Designing an antibody Fv against a pyridoxamine 5'-phosphate oxidase family protein

The target is a pyridoxamine 5'-phosphate oxidase family protein from Dehalogenimonas etheniformans, possibly a single domain of it. Its site spans helices and adjoining loops, mixing charged side chains with hydrophobic ones. Nothing here is measured: all structures and binding effects are computational predictions.

Target sequence: MVLRTSKGVAAVRNIIINQLFAVLTTTNANQPHCNLIAFVITDNLKTIVFATIRNTQKYINLVQNPLVSLLIDNRTNQPSDISNASAVTVFGLASEVSDEKARYADQLIQRYPRLAEFIKQADTAIVTISISHYLLSDFHNTKRIKVK

Starting antibody: VH: EVKLHQSGAELVNPGASVKISCKAPGYTFTYYWLEWVKQRPGHGLEWIGEILPVPGIINYNEKFKDKATFTADTSSNTAYMQLSSLTSDDSAVYYCAKGADYYWGQGTTVTVSS VL: DIELTQSPSSMYASLGERVTITCKASQDVNKYLNWFQQKPGKSPKTLIYHDDSLADGVPSRFSGSGSGQDYSLIISSLEFEDMGIYYCLQSKNTPFTFGGGTKLELK

Residues are numbered sequentially along each chain, not by an antibody numbering scheme. Initially, the heavy chain faces target Ile17, Asn18, Val40, Ile41, Gln110, Arg111 and Pro113, while the light chain faces target Asp106, Arg114, Ala116, Glu117 and Lys120.

Trial 1. Light-chain serine 53, in CDR-L2, is changed to aspartate. Predicted affinity probably sinks below that of the starting design. The serine hydrogen-bonds to target Lys120, so a negative charge might seem suitable, but light-chain Asp52 already forms a salt bridge with that lysine. A second carboxylate may be redundant or repel its neighbour. The variant cannot be placed reliably on the target, so this remains conjecture.

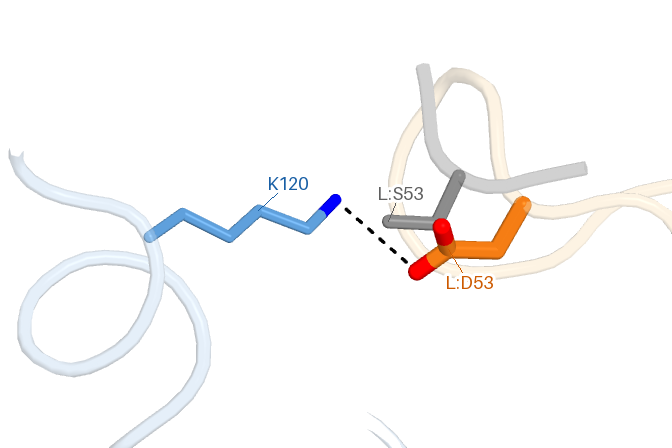
Light-chain serine 53 to aspartate near target Lys120, with the old side chain gray, the new one orange and target residues blue. Each close-up shows one of several predicted models, with close polar atoms joined by dashes; a bond that most other predictions lack is treated as absent in the text.

Trial 2. Light-chain tyrosine 32, in CDR-L1, becomes methionine. On the computed evidence, this is a loss for binding. The tyrosine hydrogen-bonds to the backbone of target Arg114 and lies against Arg114, Ala116 and Glu117. Methionine has neither a hydroxyl nor a flat ring, which may account for the loss, although its own contacts are uncertain.

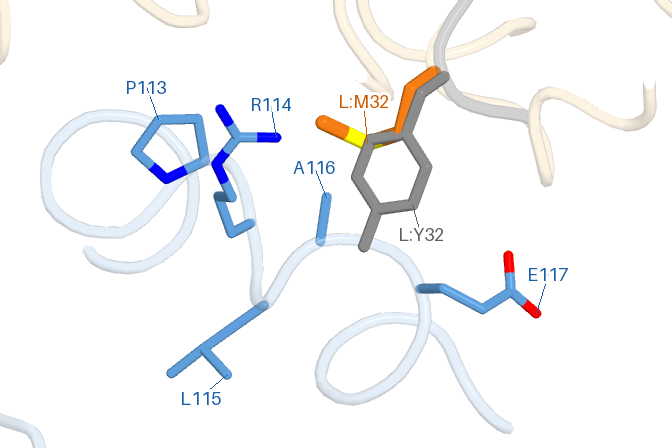
Light-chain tyrosine 32 to methionine, overlaid on the earlier pose beside target residues Pro113 to Glu117.

Trial 3. Light-chain tyrosine 49, in the framework, becomes asparagine, and light-chain serine 53 becomes arginine. By the model's reckoning, the variant is a weaker binder than the starting design. The original residues hydrogen-bond to target Asp106 and Lys120, respectively. Asparagine may be too short to reach the aspartate, and arginine may repel the lysine. With no dependable pose, neither change can be singled out.

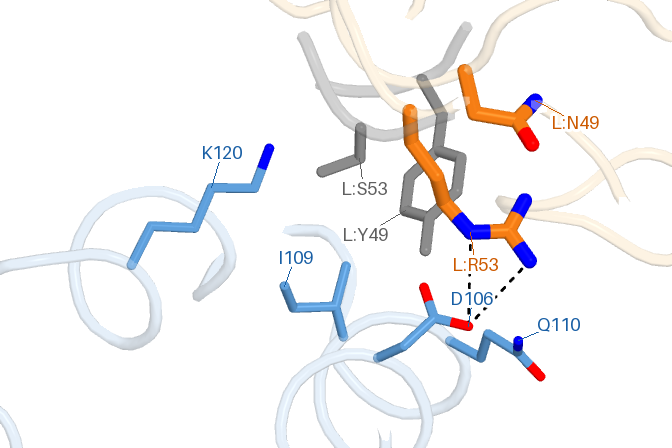
Light-chain tyrosine 49 to asparagine and serine 53 to arginine, with target Asp106, Ile109, Gln110 and Lys120.

Trial 4. Heavy-chain tyrosine 31, in CDR-H1, becomes glutamate, and light-chain tyrosine 49 becomes phenylalanine. The prediction suggests that the variant binds far less strongly than the starting design. Heavy-chain Tyr31 nestles against target Ile17, Val40 and Arg111 and hydrogen-bonds to the Ile41 backbone. Glutamate would bring a charge into this partly hydrophobic patch, while phenylalanine lacks the hydroxyl to bond with target Asp106. Either could matter, and the variant's binding mode is unresolved.

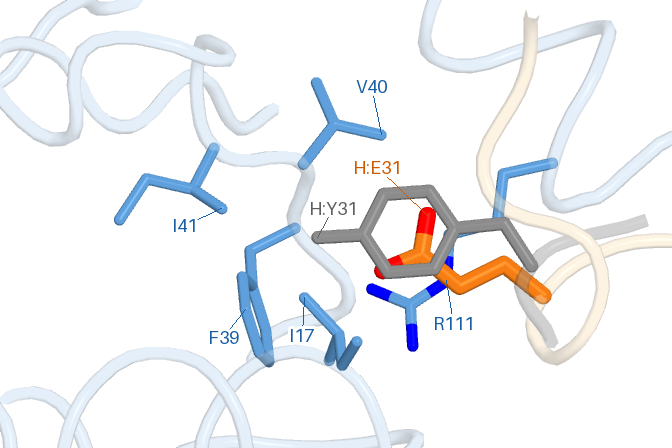
Heavy-chain tyrosine 31 to glutamate, overlaid on the earlier pose with target Ile17, Phe39, Val40, Ile41 and Arg111.

Trial 5. Light-chain serine 53 becomes proline. Predicted affinity probably stays level with the starting design, which is retained. Proline gives up the hydrogen bond and only grazes target Lys120, while heavy-chain Tyr31 gains contact with target Ile41. The serine's bond therefore appears dispensable, hinting that the earlier aspartate adds something unfavorable.

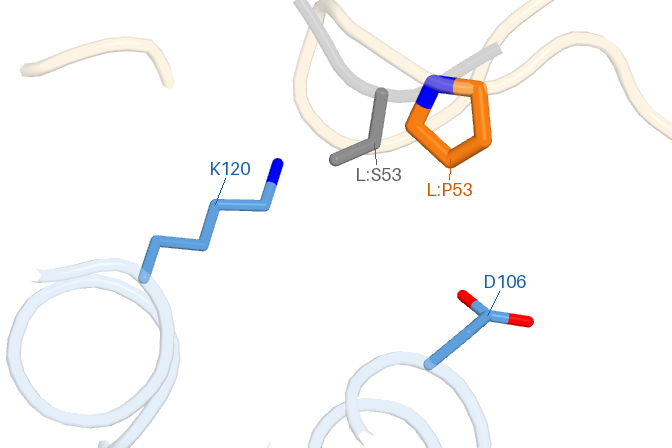
Light-chain serine 53 to proline, with target Asp106 and Lys120.

Trial 6. Light-chain tyrosine 49 becomes arginine. In the calculation, this makes little difference to binding, and the change is not kept. A salt bridge to target Asp106 replaces the hydrogen bond, but light-chain Tyr32 loses its packing against target Glu117. These effects may cancel: exchanging one polar contact for another need not bring a net gain.

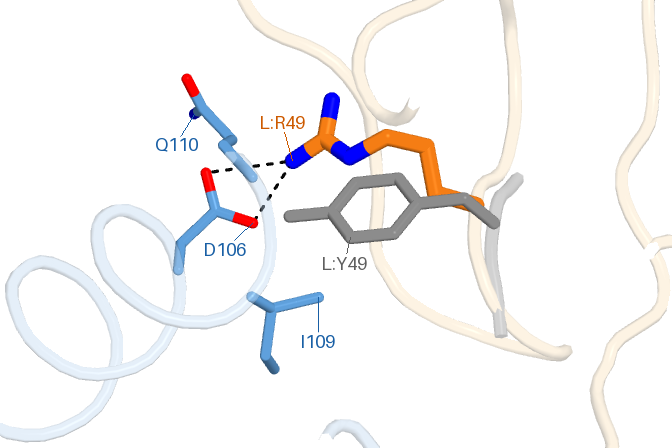
Light-chain tyrosine 49 to arginine, with target Asp106, Ile109 and Gln110.

Trial 7. Heavy-chain tyrosine 102, in CDR-H3, becomes arginine. The model rates the variant a far stronger binder, and it becomes the best design so far. The tyrosine has no persistent target contact, whereas arginine forms a salt bridge with target Asp106 and rests against Gln110. Unlike the previous arginine, it recruits an idle position, which plausibly explains the benefit. Heavy-chain Tyr31 and Trp33 also gain hydrogen bonds to target Arg111, although heavy-chain Thr28 and Thr30 let go of target Ile17, and heavy-chain Asp101 of target Gln110.

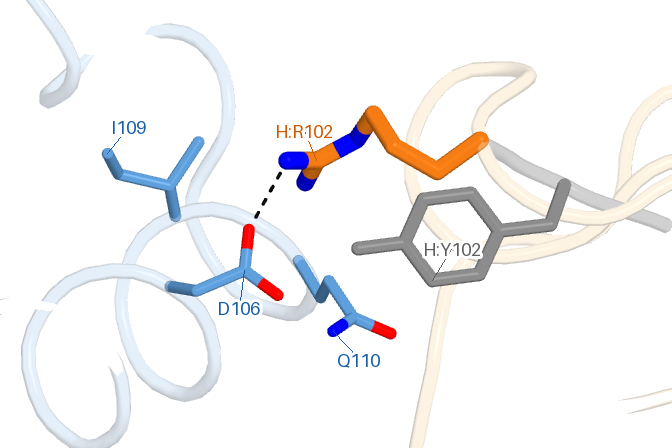
Heavy-chain tyrosine 102 to arginine, with target Asp106, Ile109 and Gln110.

Trial 8. Heavy-chain valine 54, in CDR-H2, becomes alanine. It seems from the model that this variant binds more strongly than the best design so far, so the alanine joins heavy-chain Arg102. It preserves valine's contact with target Ile17 and its backbone hydrogen bond to Arg111, but no longer reaches Asn18. Light-chain Tyr32 meanwhile gains packing against target Glu117. A smaller side chain may let the antibody settle more comfortably, though the local contacts alone do not explain the gain.

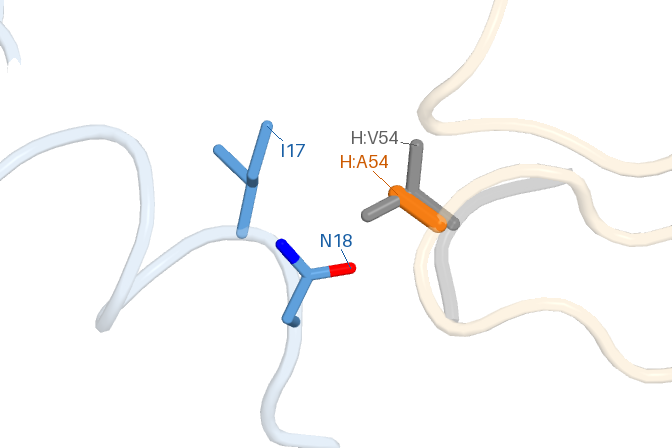
Heavy-chain valine 54 to alanine, with target Ile17 and Asn18.

Trial 9. Heavy-chain tyrosine 31 becomes glutamine, and light-chain phenylalanine 96, in CDR-L3, becomes tyrosine. Computed affinity probably falls below the best design so far. Glutamine preserves the hydrogen bonds to target Ile41 and Arg111 and touches Val40 and Ile41, but loses the ring's packing against Ile17 and Arg111. Either residue at light-chain position 96 merely brushes target Arg114, and light-chain Tyr32 loses its packing against target Glu117. The missing ring is a plausible cause, but the paired changes prevent a firm assignment.

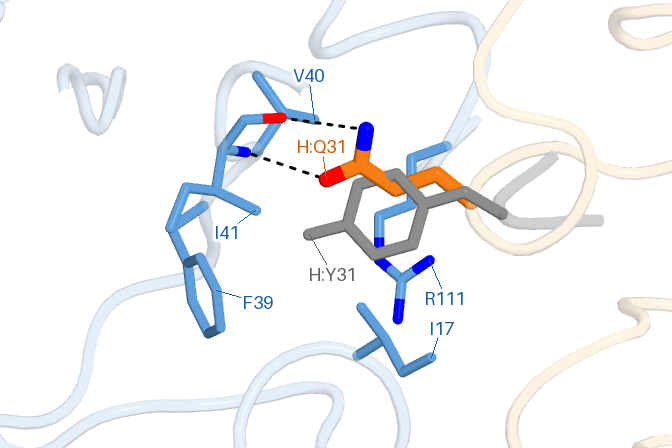
Heavy-chain tyrosine 31 to glutamine, with target Ile17, Phe39, Val40, Ile41 and Arg111.

Trial 10. Heavy-chain threonine 30, in CDR-H1, becomes serine, and light-chain threonine 94, in CDR-L3, becomes tyrosine. Together they are a predicted gain for binding, and both are carried forward. Heavy-chain position 30 has no lasting target contact before or after, and light-chain position 94 only skims target Arg114 in both forms. Elsewhere, heavy-chain Tyr27 gains a hydrogen bond to the target Ile41 backbone and contact with Asp43, while heavy-chain Thr28 loses its bond to Asp43. The benefit may thus be indirect, and neither change can claim it alone.

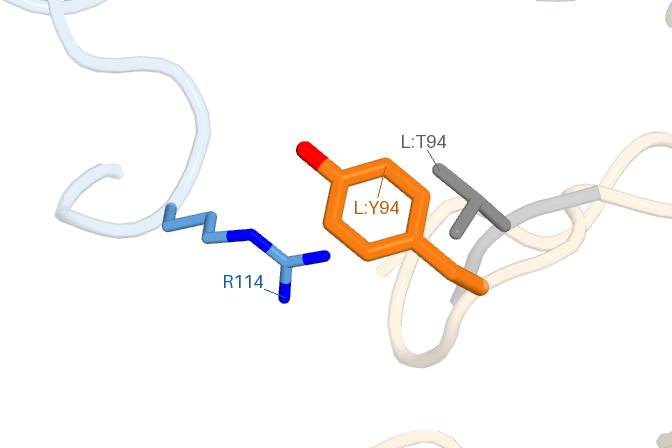
Light-chain threonine 94 to tyrosine, with target Arg114.

Trial 11. Heavy-chain proline 55, in CDR-H2, becomes tyrosine, and heavy-chain arginine 102 becomes asparagine. By the model's estimate, this is a far weaker binder than the best design so far. Proline sits against target Asn18, and replacing it could disturb the loop's shape. Neutral asparagine cannot reproduce the salt bridge to target Asp106. Both may contribute, but no trustworthy pose is available to check.

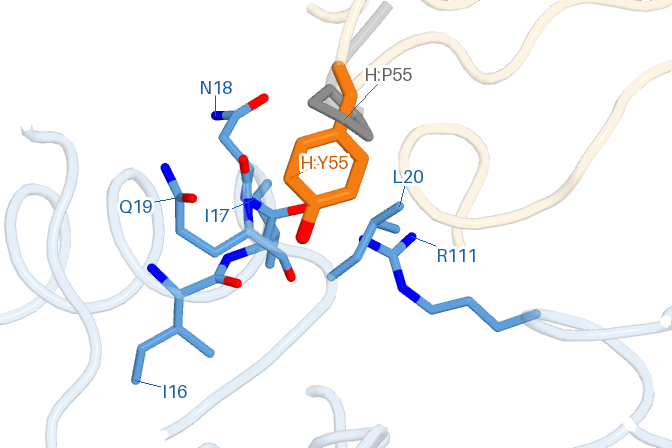
Heavy-chain proline 55 to tyrosine, overlaid on the earlier pose with target residues Ile16 to Leu20 and Arg111.

Trial 12. Heavy-chain lysine 98, in CDR-H3, becomes arginine, and light-chain tyrosine 32 becomes asparagine. The variant appears in the prediction to bind less strongly than the best design so far. Arginine maintains the lysine's hydrogen bond to target Gln110. Asparagine, however, gives up the tyrosine's packing and hydrogen bonds at target Arg114 and Glu117, making only glancing contact with Pro113. Heavy-chain Tyr27 also loses its bond to target Ile41. Given trial 2, losing the tyrosine is the likelier cause, though it is not isolated here.

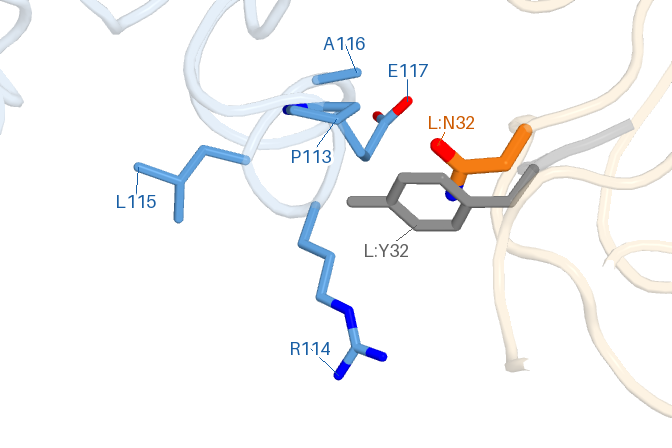
Light-chain tyrosine 32 to asparagine, with target residues Pro113 to Glu117.

Trial 13. Heavy-chain arginine 102 reverts to tyrosine. Modelled affinity probably drops below the best design so far. The salt bridge to target Asp106 disappears, and heavy-chain Tyr27 releases target Ile41 and Asp43. New contacts from heavy-chain Thr28, Ala100 and Asp101 to target Asp43, Pro113 and Gln110, respectively, apparently do not compensate. This single reversal supports the arginine's value in a second background.

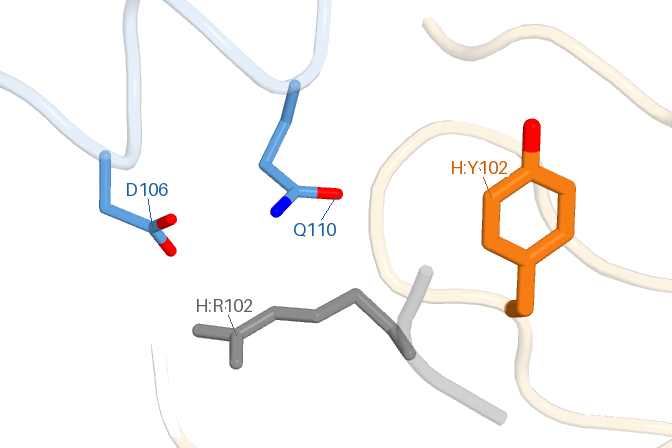
Heavy-chain arginine 102 to tyrosine, with target Asp106 and Gln110.

Trial 14. Heavy-chain tyrosine 32, in CDR-H1, becomes glycine. The computed result is a loss for binding. The ring lies against target Gln110 and Arg111, whereas glycine scarcely reaches Gln110. The long side chains of such polar residues offer a useful packing surface, and removing the ring probably leaves it uncovered.

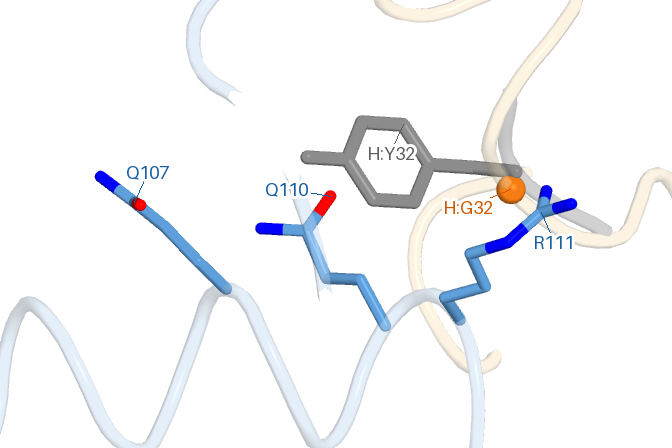
Heavy-chain tyrosine 32 to glycine, with target Gln107, Gln110 and Arg111.

Trial 15. Heavy-chain tyrosine 32 to glycine is combined with light-chain serine 53 to aspartate. The model judges the variant a weaker binder than the best design so far. Glycine again forfeits the ring's packing. Aspartate here forms a salt bridge with target Lys120, but light-chain His50 loses its backbone hydrogen bond to that lysine, and light-chain Tyr49 its bond to target Asp106. The new charge pair may come at the expense of neighbouring contacts, which would also fit trial 1.

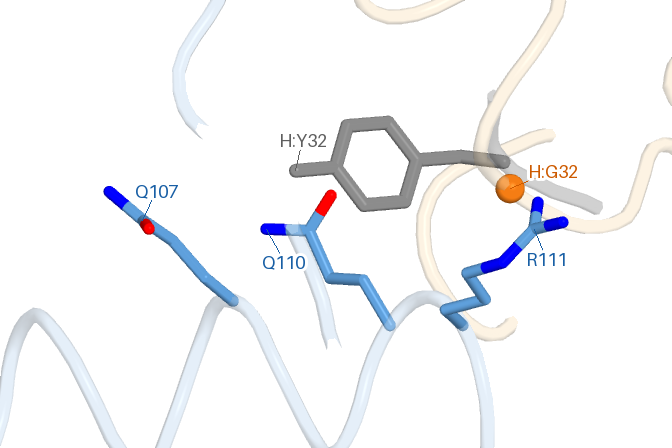
Heavy-chain tyrosine 32 to glycine in the paired variant, with target Gln107, Gln110 and Arg111.

Trial 16. Heavy-chain proline 55 becomes threonine. The modelling suggests that this variant binds less strongly than the best design so far. Threonine contacts target Leu20 instead of Asn18. Heavy-chain Thr28, Ser30 and Leu52 gain contacts with target Ile17, Asn18 and Leu20, respectively, but heavy-chain Tyr27 loses target Ile41 and Asp43, and heavy-chain Tyr31 its backbone bond to target Arg111. Proline's rigidity may help hold the more favorable arrangement.

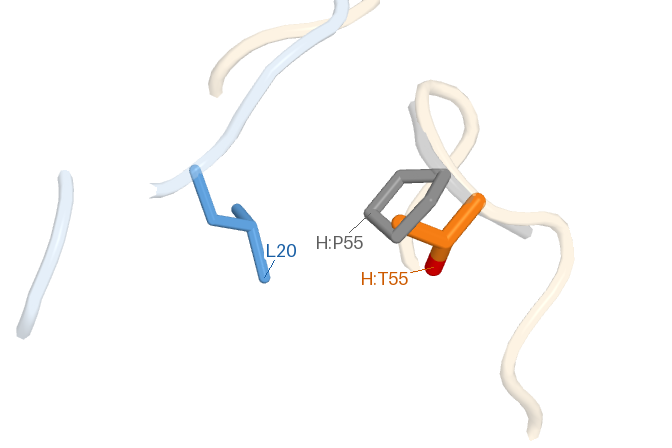
Heavy-chain proline 55 to threonine beside target Leu20, with the old binder overlaid on the new pose.

The best design overall is that of trial 10, carrying heavy-chain Ser30, Ala54 and Arg102 and light-chain Tyr94. It is predicted to bind far more strongly than the starting antibody, with a confidently modelled interface.

Final antibody: VH: EVKLHQSGAELVNPGASVKISCKAPGYTFSYYWLEWVKQRPGHGLEWIGEILPAPGIINYNEKFKDKATFTADTSSNTAYMQLSSLTSDDSAVYYCAKGADRYWGQGTTVTVSS VL: DIELTQSPSSMYASLGERVTITCKASQDVNKYLNWFQQKPGKSPKTLIYHDDSLADGVPSRFSGSGSGQDYSLIISSLEFEDMGIYYCLQSKNYPFTFGGGTKLELK

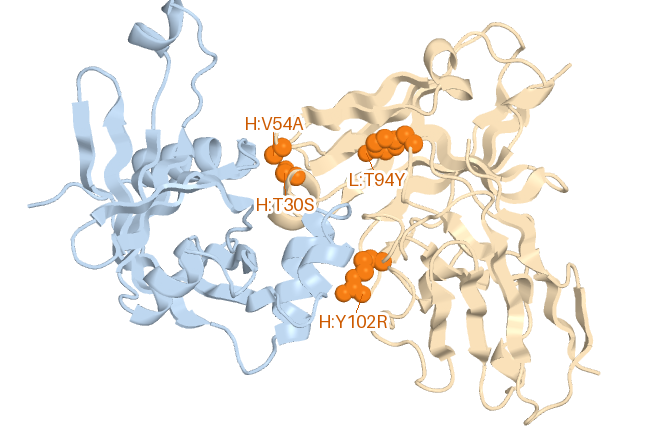
The final complex, with the target pale blue, the antibody pale orange and side chains that differ from the start as orange spheres.

Against this target, the predictions favor a long, positively charged side chain at heavy-chain position 102, paired with target Asp106. They also favor tyrosines at heavy-chain 32, against target Gln110 and Arg111, and light-chain 32, against target Arg114 and Glu117. Heavy-chain Tyr31 suits the patch around target Ile17 and Val40, though it is only replaced alongside other changes. In CDR-H2, a small alanine at 54 and a rigid proline at 55 are preferred. Heavy-chain Tyr27, Trp33 and Lys98 and light-chain His50 and Asp52 add further modelled contacts, while light-chain 49 accepts tyrosine or arginine opposite target Asp106. The predictions argue against removing the contacting aromatic rings at heavy-chain 32 and light-chain 32, giving up the salt bridge from heavy-chain 102, or placing a charge at light-chain 53, where neutral serine or proline suffices.